Engineer: The target is a DUF4142 domain-containing protein from Dactylosporangium: MPTDMPVPTDTATPAPTDSPSDTPAPTDTAASGPLSAQDSAFVLAAGYGGNFEVAAGSLAKARGYSAGVRDFGAKMISDHNRAGTKLSILAKSLGTSTPDLPDSAQQNIINAWSRLEGLLFDCAYVPAEYLDHLGAVALFENEAAHGDNPDLVRFARETLPTLQEHKRMITSALSALDCNG

The starting minibinder is: EKPISKEEFLSVLEDSLDAVEKIFEESVESDEGLSDEEKEEKINEFKQIREELLQKAAEFYEKLAQQ

Backbone model:
């Protein structure tokens, strides 16, 4: 049996709600039951993805050939650390955790990118980041639409504007990318 | 000391794109709001973009090597 399925709670938002008297019980609601497969996969993928973006952003800030790539890297560090901290706190309150590092394939990519310099760095980083942010938007859209845990759904919905801003920035960088030298 | 080869550069890029594609495909496959046809279309479009990016990167490397 799942451990802490409360009687839907306070719960049952619906049962008590003619709105007035129920104060939501924020922690109890957040602690009910194990995460669905959908929500568990989201926490893991978003956690790994954010860790990857921070590590890759550190390289881009330091090694980006164009100012646009260096600025994008700095923004990846700032925004994905913020989102990662929120996700980590939320995951803990839900009885799980986020990964501390990129996954092993992502770490291998970071190591490989660390050997690239100059325009070759931009020409590997920018296309990969463009495709990565297409995927990240899709991942968060899916959780916002189909997630089961309301706190994770809200986290995904609130993070989407940031990811869409990143997508616009990297789309501009991709369009400006001139790999002729 | 030796410049990274075209094959090594494209392999690094391809491995990067494969990692992000895996996340995308899992997200699409789990989307109960999409028909099987819609899932296939989204995944194929993503793969097309991947191929286009790899082709542009290969063209870039060839132009750089001429310098």
């Amino acid at each position: 049996m799942p451990t802490d399925m409360p009687v839907p709670t306070d719960t049952a938002t619906p049962a008590p709600t003619d709105s007035p008297s129920d104060t939501p019980a924020p922690t109890d609601t957040a602690a009910s039951g194990p995460l669905s497969a959908q929500d568990s996969a989201f926490v893991l993928a978003a956690g790994y993805g954010g860790n990857f973006e921070v590590a890759a952003g550190s390289l881009a800030k330091a090694r980006g050939y164009s100012a646009g790539v260096r600025d994008f890297g700095a923004k990846m560090i700032s925004d994905h650390n913020r989102a990662g901290t929120k996700l980590s706190i939320l995951a803990k309150s839900l009885g799980t955790s986020t990964p501390d590092l990129p996954d092993s394939a992502q770490q291998n990519i970071i190591n490989a990118w660390s050997r690239l310099e100059g325009l070759l760095f931009d020409c590997a980083y920018v296309p990969a980041e463009y495709l990565d942010h297409l995927g990240a938007v899709a991942l968060f859209e899916n959780e916002a639409a189909h997630g089961d845990n309301p706190d994770l759904v809200r986290f995904a919905r609130e993070t989407l504007p940031t990811l869409q801003e990143h997508k616009r920035m990297i789309t501009s960088a991709l369009s400006a990318l001139d790999c002729n030298g | 000391e030796k410049p990274i080869s075209k094959e090594e550069f494209l392999s690094v890029l391809e491995d990067s794109l494969d990692a992000v594609e895996k996340i995308f495909e899992e997200s699409v496959e789990s989307d109960e709001g999409l028909s099987d046809e819609e899932k296939e279309e989204k995944i194929n479009e993503f793969k097309q973009i991947r191929e286009e990016l790899l082709q542009k990167a290969a063209e870039f490397y060839e132009k750089l090597a001429q310098q």

Analyst: All structures and binding outcomes discussed here are computed predictions, not measurements.

Engineer: In the binder's first helix, A19 only grazes target I109. Should I expect A19V to boost binding?

Analyst: Yes, a large boost is predicted. Valine packs against target A105 and I109, probably filling hydrophobic space that alanine leaves open. This variant becomes the working design.

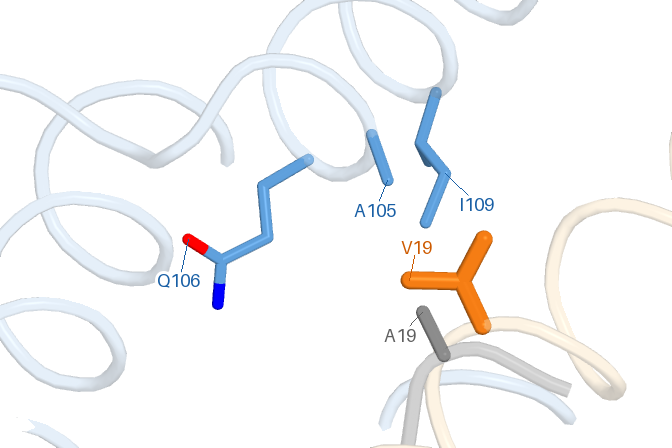
A19V beside target A105, Q106 and I109, with the old side chain gray, the new one orange and target residues blue. In every panel, a dashed line is a polar contact in that particular model; the text follows the consensus of the predictions, so the two can differ.

Engineer: Binder S16, in helix 1, meets target I109 and hydrogen-bonds to W113. In the binder's loop, E32 bonds through its backbone to target Q38, near the like-charged D148, and G33 brushes Q38 and H146. Is S16A+E32G+G33D an upgrade?

Analyst: No, it's a large predicted downgrade. A16 keeps its packing without the hydrogen bond, G32 loses target Q38, and D33 rests on H146. Lost polar contacts and an altered loop may both contribute.

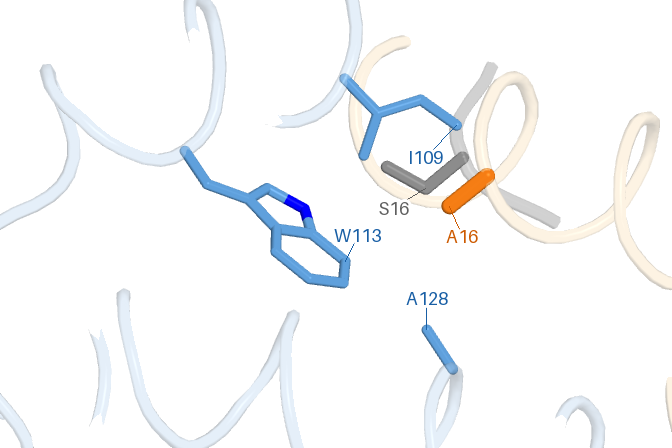
S16A with target I109, W113 and A128.

Engineer: S16K+K56I+F60T replaces that serine and two helix 2 residues: K56, grazing target C179 and N180, and F60, against D178 and C179. True or false: this would favor binding.

Analyst: False; it is predicted to strongly disfavor binding. K16 forms a salt bridge with target D132 but leaves W113, I56 has no lasting contact, and T60 only skims L120 and C123. The pose shifts, and the salt bridge apparently cannot offset the lost packing.

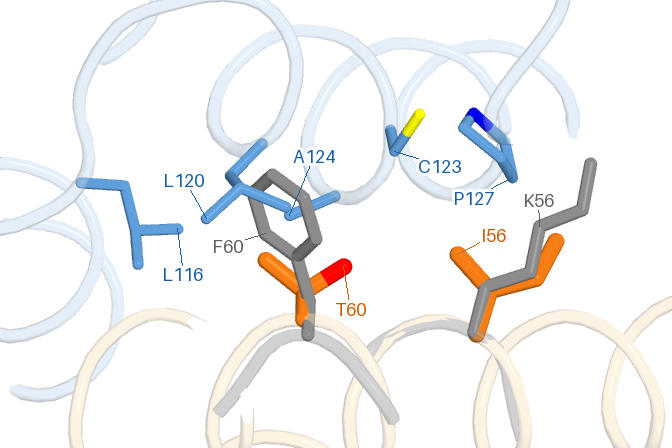
F60T and K56I near target L120, C123 and P127, with the old binder overlaid on the new pose.

Engineer: Binder S30 brushes target Q38 and A41, E32 holds Q38, and L53 in helix 2 sits among P127, Y130, L131 and L174. Verdict on S30E+E32R+L53A?

Analyst: Highly detrimental, by prediction. E30 makes only glancing contacts, while R32 bonds to target H146 and pairs with D148. A53 retains just a faint touch on P127, so lost hydrophobic packing is a plausible cause, though not isolated.

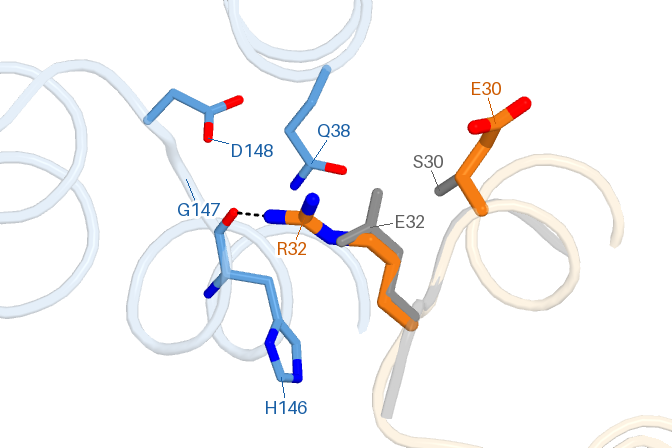
E32R and S30E near target Q38, H146 and D148, with the old binder overlaid on the new pose.

Engineer: Binder V20, in helix 1, lies against target L131 and D132. Is it correct to say that V20Y outperforms the working design?

Analyst: Incorrect; it is predicted to underperform by far. Tyrosine reaches target F52 and keeps D132 but leaves L131, and binder V19 loses target A105. The ring is probably too bulky here.

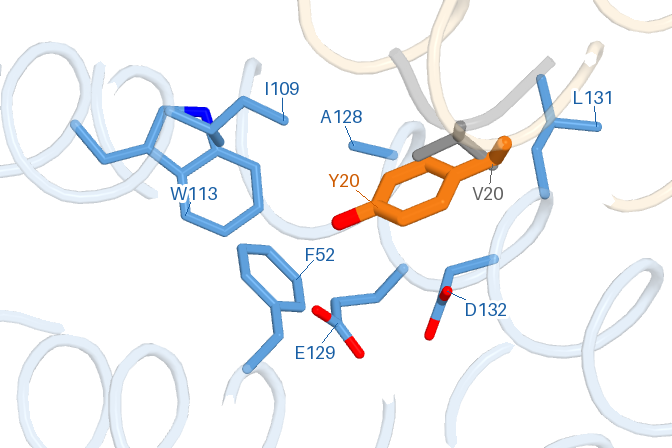
V20Y with target F52, L131 and D132.

Engineer: Binder L17 contacts target A128 and L131, S30 brushes Q38 and A41, and loop residue D31 hydrogen-bonds to N142 and H146. Should I expect L17F+S30G+D31Y to boost binding?

Analyst: Yes, a boost is predicted. F17 adds target P127, G30 grazes Q38, and Y31 covers A138, L139 and N142 while bonding to the L139 backbone. The rings may bury more nonpolar surface, though their shares are unclear. All three edits join the working design.

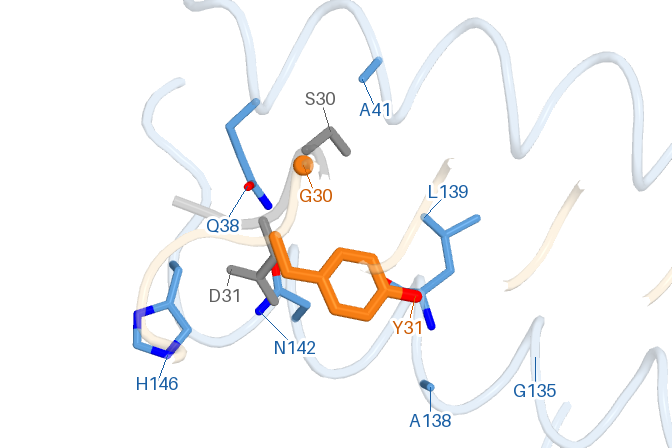
D31Y and S30G with target Q38, A138, L139, N142 and H146.

Engineer: Binder K63, in helix 2, has no stable target contact. Is K63R an upgrade?

Analyst: No, it's a sideways move in the predictions. Arginine bonds to the backbone of target D178, perhaps gaining little over bonding to water. Lysine stays.

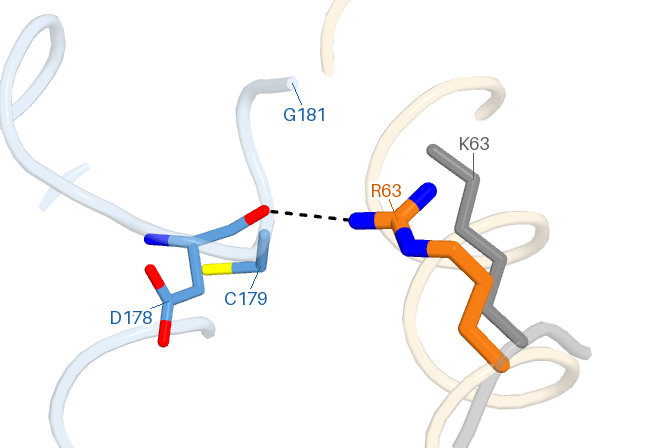
K63R with target D178, C179 and G181.

Engineer: Binder F9, early in helix 1, nestles against target L116, L120 and C123. True or false: F9P would favor binding.

Analyst: False; predicted binding declines. Proline keeps only L120. It removes the ring and cannot donate a backbone hydrogen bond, so both packing and the helix may suffer.

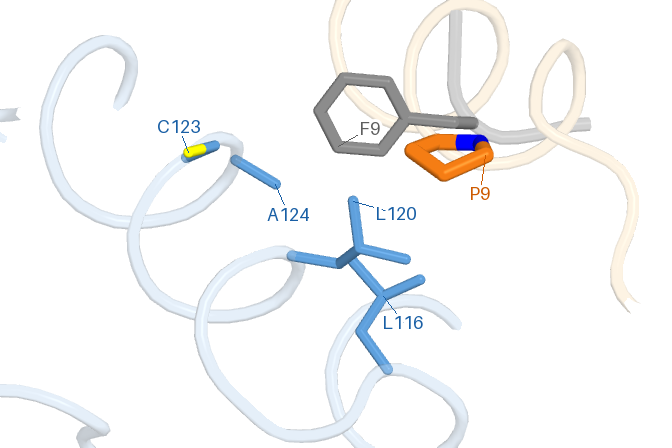
F9P with target L116, L120, C123 and A124.

Engineer: F9V+V19W+Y31S replaces that same ring, the valine on target A105 and I109, and the tyrosine on A138, L139 and N142. Verdict?

Analyst: Strongly detrimental to modelled binding, with a shifted pose. V9 keeps only target L116, W19 moves to D103 and Q106, and S31 just hydrogen-bonds to N142. Shrinking two contacts while crowding another could explain it.

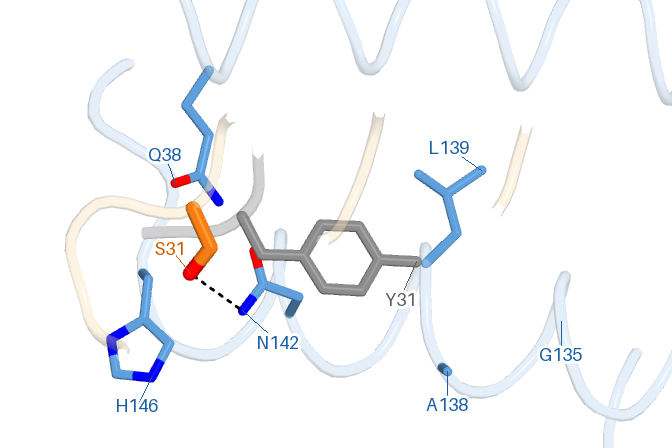
Y31S with target A138, L139 and N142.

Engineer: F9V+E32Y+G33S also removes the F9 ring. Binder E32 now bonds through its backbone to target Q38 and N142, and G33 grazes H146. Is it correct that this variant outperforms the working design?

Analyst: Incorrect; its computed performance is far lower. V9 touches only target L120, Y32 lies on A37 and Q38 without those backbone bonds, and S33 bonds to H146. Reduced packing at position 9 is a suspect, alongside the loop changes.

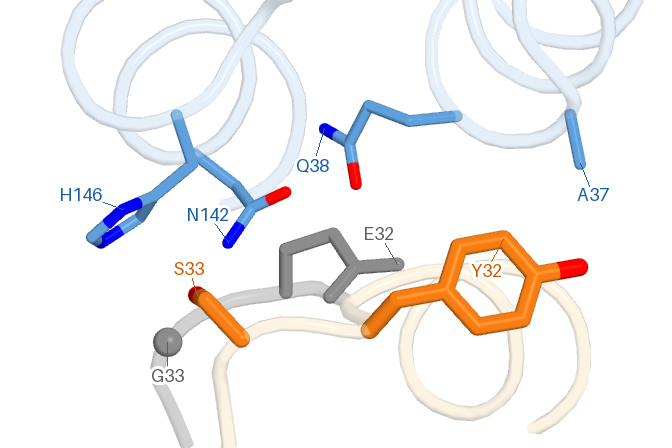
E32Y and G33S with target A37, Q38, N142 and H146.

Engineer: Binder I4, ahead of helix 1, touches target L116, S16 meets I109 and W113, and K56 bonds to the N180 backbone. Should I expect I4P+S16E+K56R to boost binding?

Analyst: No, expect a steep decline. P4 moves to target L120, and R56 loses the hydrogen bond. E16 keeps its W113 bond and adds A124 and A128, but burying a charge among these nonpolar residues may be costly.

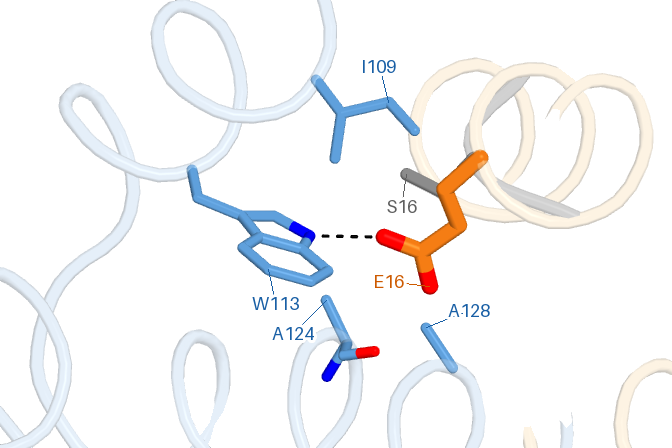
S16E with target I109, W113, A124 and A128.

Engineer: Binder Y31 covers target A138, L139 and N142 and bonds to the L139 backbone. Is Y31F an upgrade?

Analyst: No, it's predicted to be a sideways move. Phenylalanine preserves the packing without the bond, suggesting that the ring matters more than the hydroxyl. Tyrosine stays.

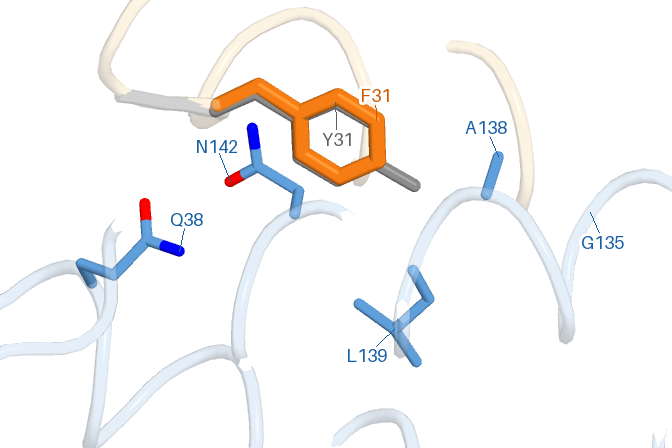
Y31F with target A138, L139 and N142.

Engineer: Binder V12 rests on target A112, F17 on P127, A128 and L131, and E32 bonds to Q38 and N142. True or false: V12R+F17L+E32T would favor binding.

Analyst: False; expected binding falls sharply. R12 bonds to the target's A112 backbone but sits near its positive R115. L17 loses P127, while T32 keeps the backbone bonds and adds a bond to Q38. Repulsion and the missing ring are plausible causes.

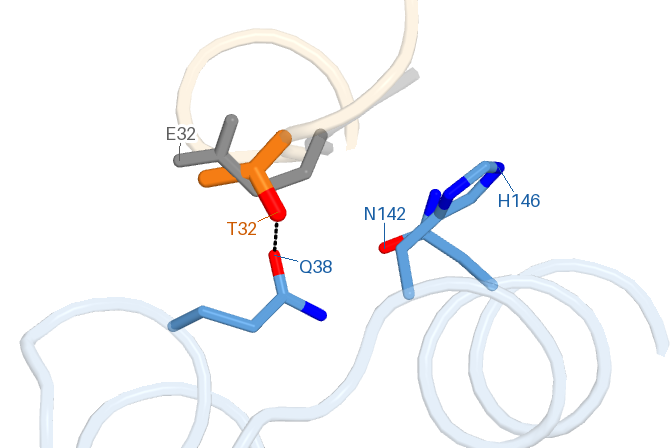
E32T with target Q38, N142 and H146.

Engineer: Binder F9 meets target L116, L120 and C123, F24 in helix 1 lies over G135, and K56 bonds to N180. Verdict on F9V+F24M+K56H?

Analyst: Severely detrimental, as predicted here. No reliable pose emerges, so contacts cannot explain the result. Losing two rings may leave helix 1 poorly anchored.

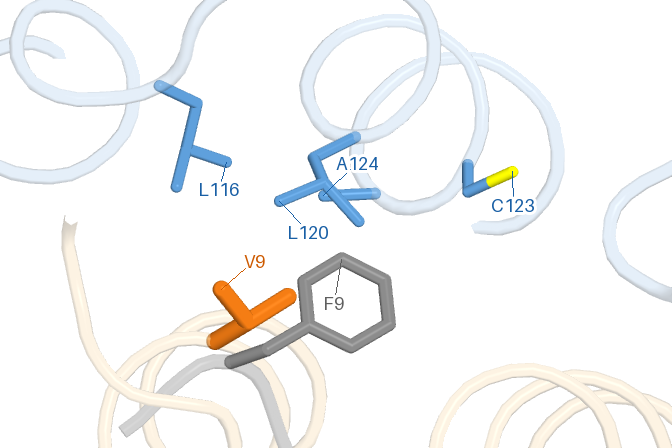
F9V with target L116, L120, C123 and A124.

Engineer: V12M+S16A+K56N changes the residues facing target A112, W113 and N180, respectively. Is it correct to say it outperforms the working design?

Analyst: Incorrect; predicted performance is on par, and it isn't adopted. M12 adds target L116, A16 keeps only I109, and N56 skims C179 and N180. The lost hydrogen bonds may be dispensable, or offset by new contacts.

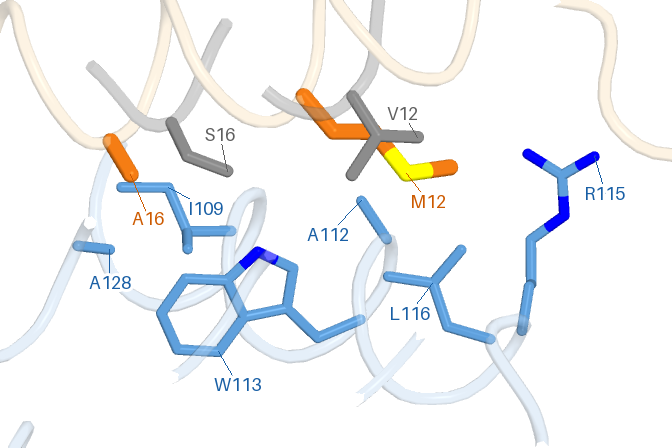
V12M and S16A with target I109, A112, W113 and L116.

Engineer: In helix 1, binder L13 packs against target A124 and S27 grazes A45 and L139; in the loop, G33 brushes H146. Should I expect L13S+S27G+G33E to boost binding?

Analyst: No, expect little change, so the working design stands. S13 and G27 make only slight contact, while E33 bonds to target N142 and leans on H146. Gains and losses may cancel.

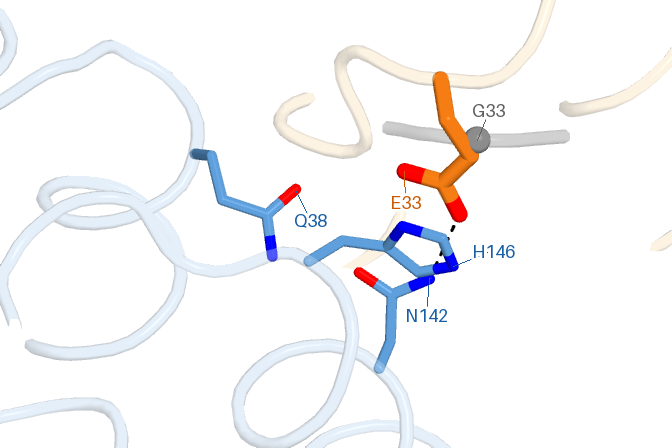
G33E with target Q38, N142 and H146.

Engineer: Binder F9 contacts target L116, L120 and C123, V20 meets L131 and D132, and I49 in helix 2 touches Y130, L131 and L134. Is F9Y+V20A+I49Q an upgrade?

Analyst: Yes, it's a predicted upgrade and becomes the working design. Y9 packs against target L116, L120 and A124, bonding to the backbones of the latter two. A20 keeps its partners, and Q49 hydrogen-bonds to Y130. The pose shifts, bringing binder I23 onto target G135 and L139. New bonds and reseating may both help, but no edit is isolated.

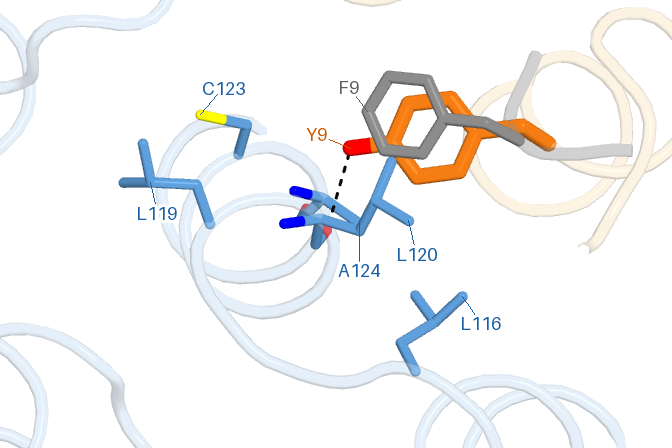
F9Y with target L116, L120, C123 and A124.

Engineer: Binder V12 still touches target A112, K56 now lacks a steady partner, and K63 bonds to the N180 backbone. True or false: V12I+K56N+K63L would favor binding.

Analyst: False; predicted binding is about the same, and the edits are dropped. I12 stays on target A112, N56 grazes C179 and N180, and L63 skims G181. The swap at 12 is conservative, and the others seem peripheral.

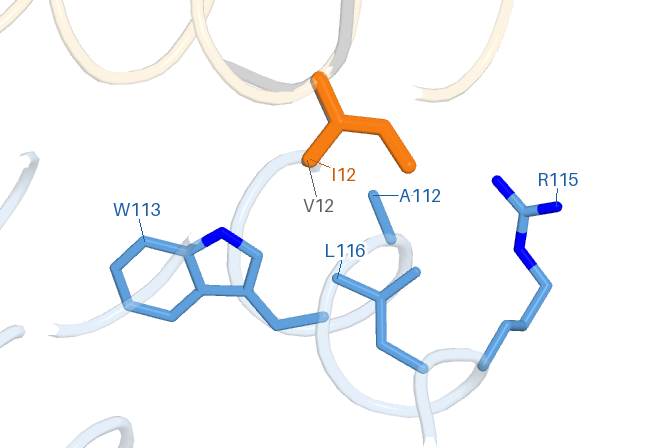
V12I with target A112, W113, R115 and L116.

Engineer: Which design is best overall?

Analyst: The one carrying F9Y+L17F+A19V+V20A+S30G+D31Y+I49Q. It is predicted to bind far better than the start, with a confidently modelled interface: EKPISKEEYLSVLEDSFDVAEKIFEESVEGYEGLSDEEKEEKINEFKQQREELLQKAAEFYEKLAQQ

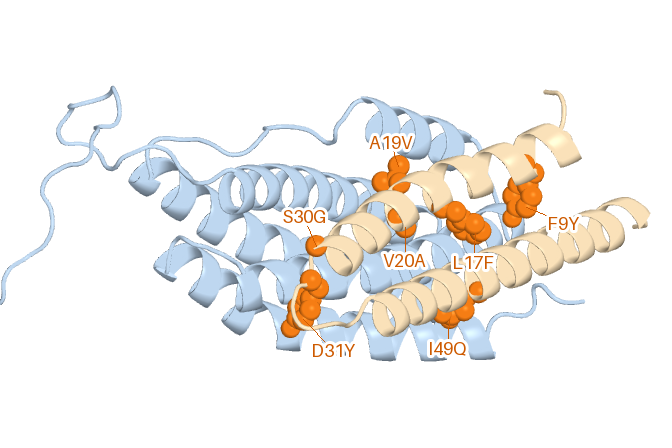
The final complex, with the target pale blue, the binder pale orange and side chains that differ from the start as orange spheres.

Engineer: What does this target want from a binder?

Analyst: The predictions favor mostly hydrophobic packing along its helices. That means aromatic rings at binder position 9, against target L116, L120 and A124; at 17, against P127, A128 and L131; and at 31, beside N142, where the hydroxyl appears optional. Valine at 19, on target I109, is the clearest single gain, and position 20 suits something small. Binder F24, L53 and F60 seem worth keeping, and Q49 offers target Y130 a polar partner, though that evidence comes from combined edits.

The predictions argue against proline at 9 and a bulky ring at 20. Less directly, they also disfavor valine at 9, charged residues at 16, and a positive charge at 12 beside target R115. Extra hydrogen bonds or salt bridges appear to be poor substitutes for well-fitted packing.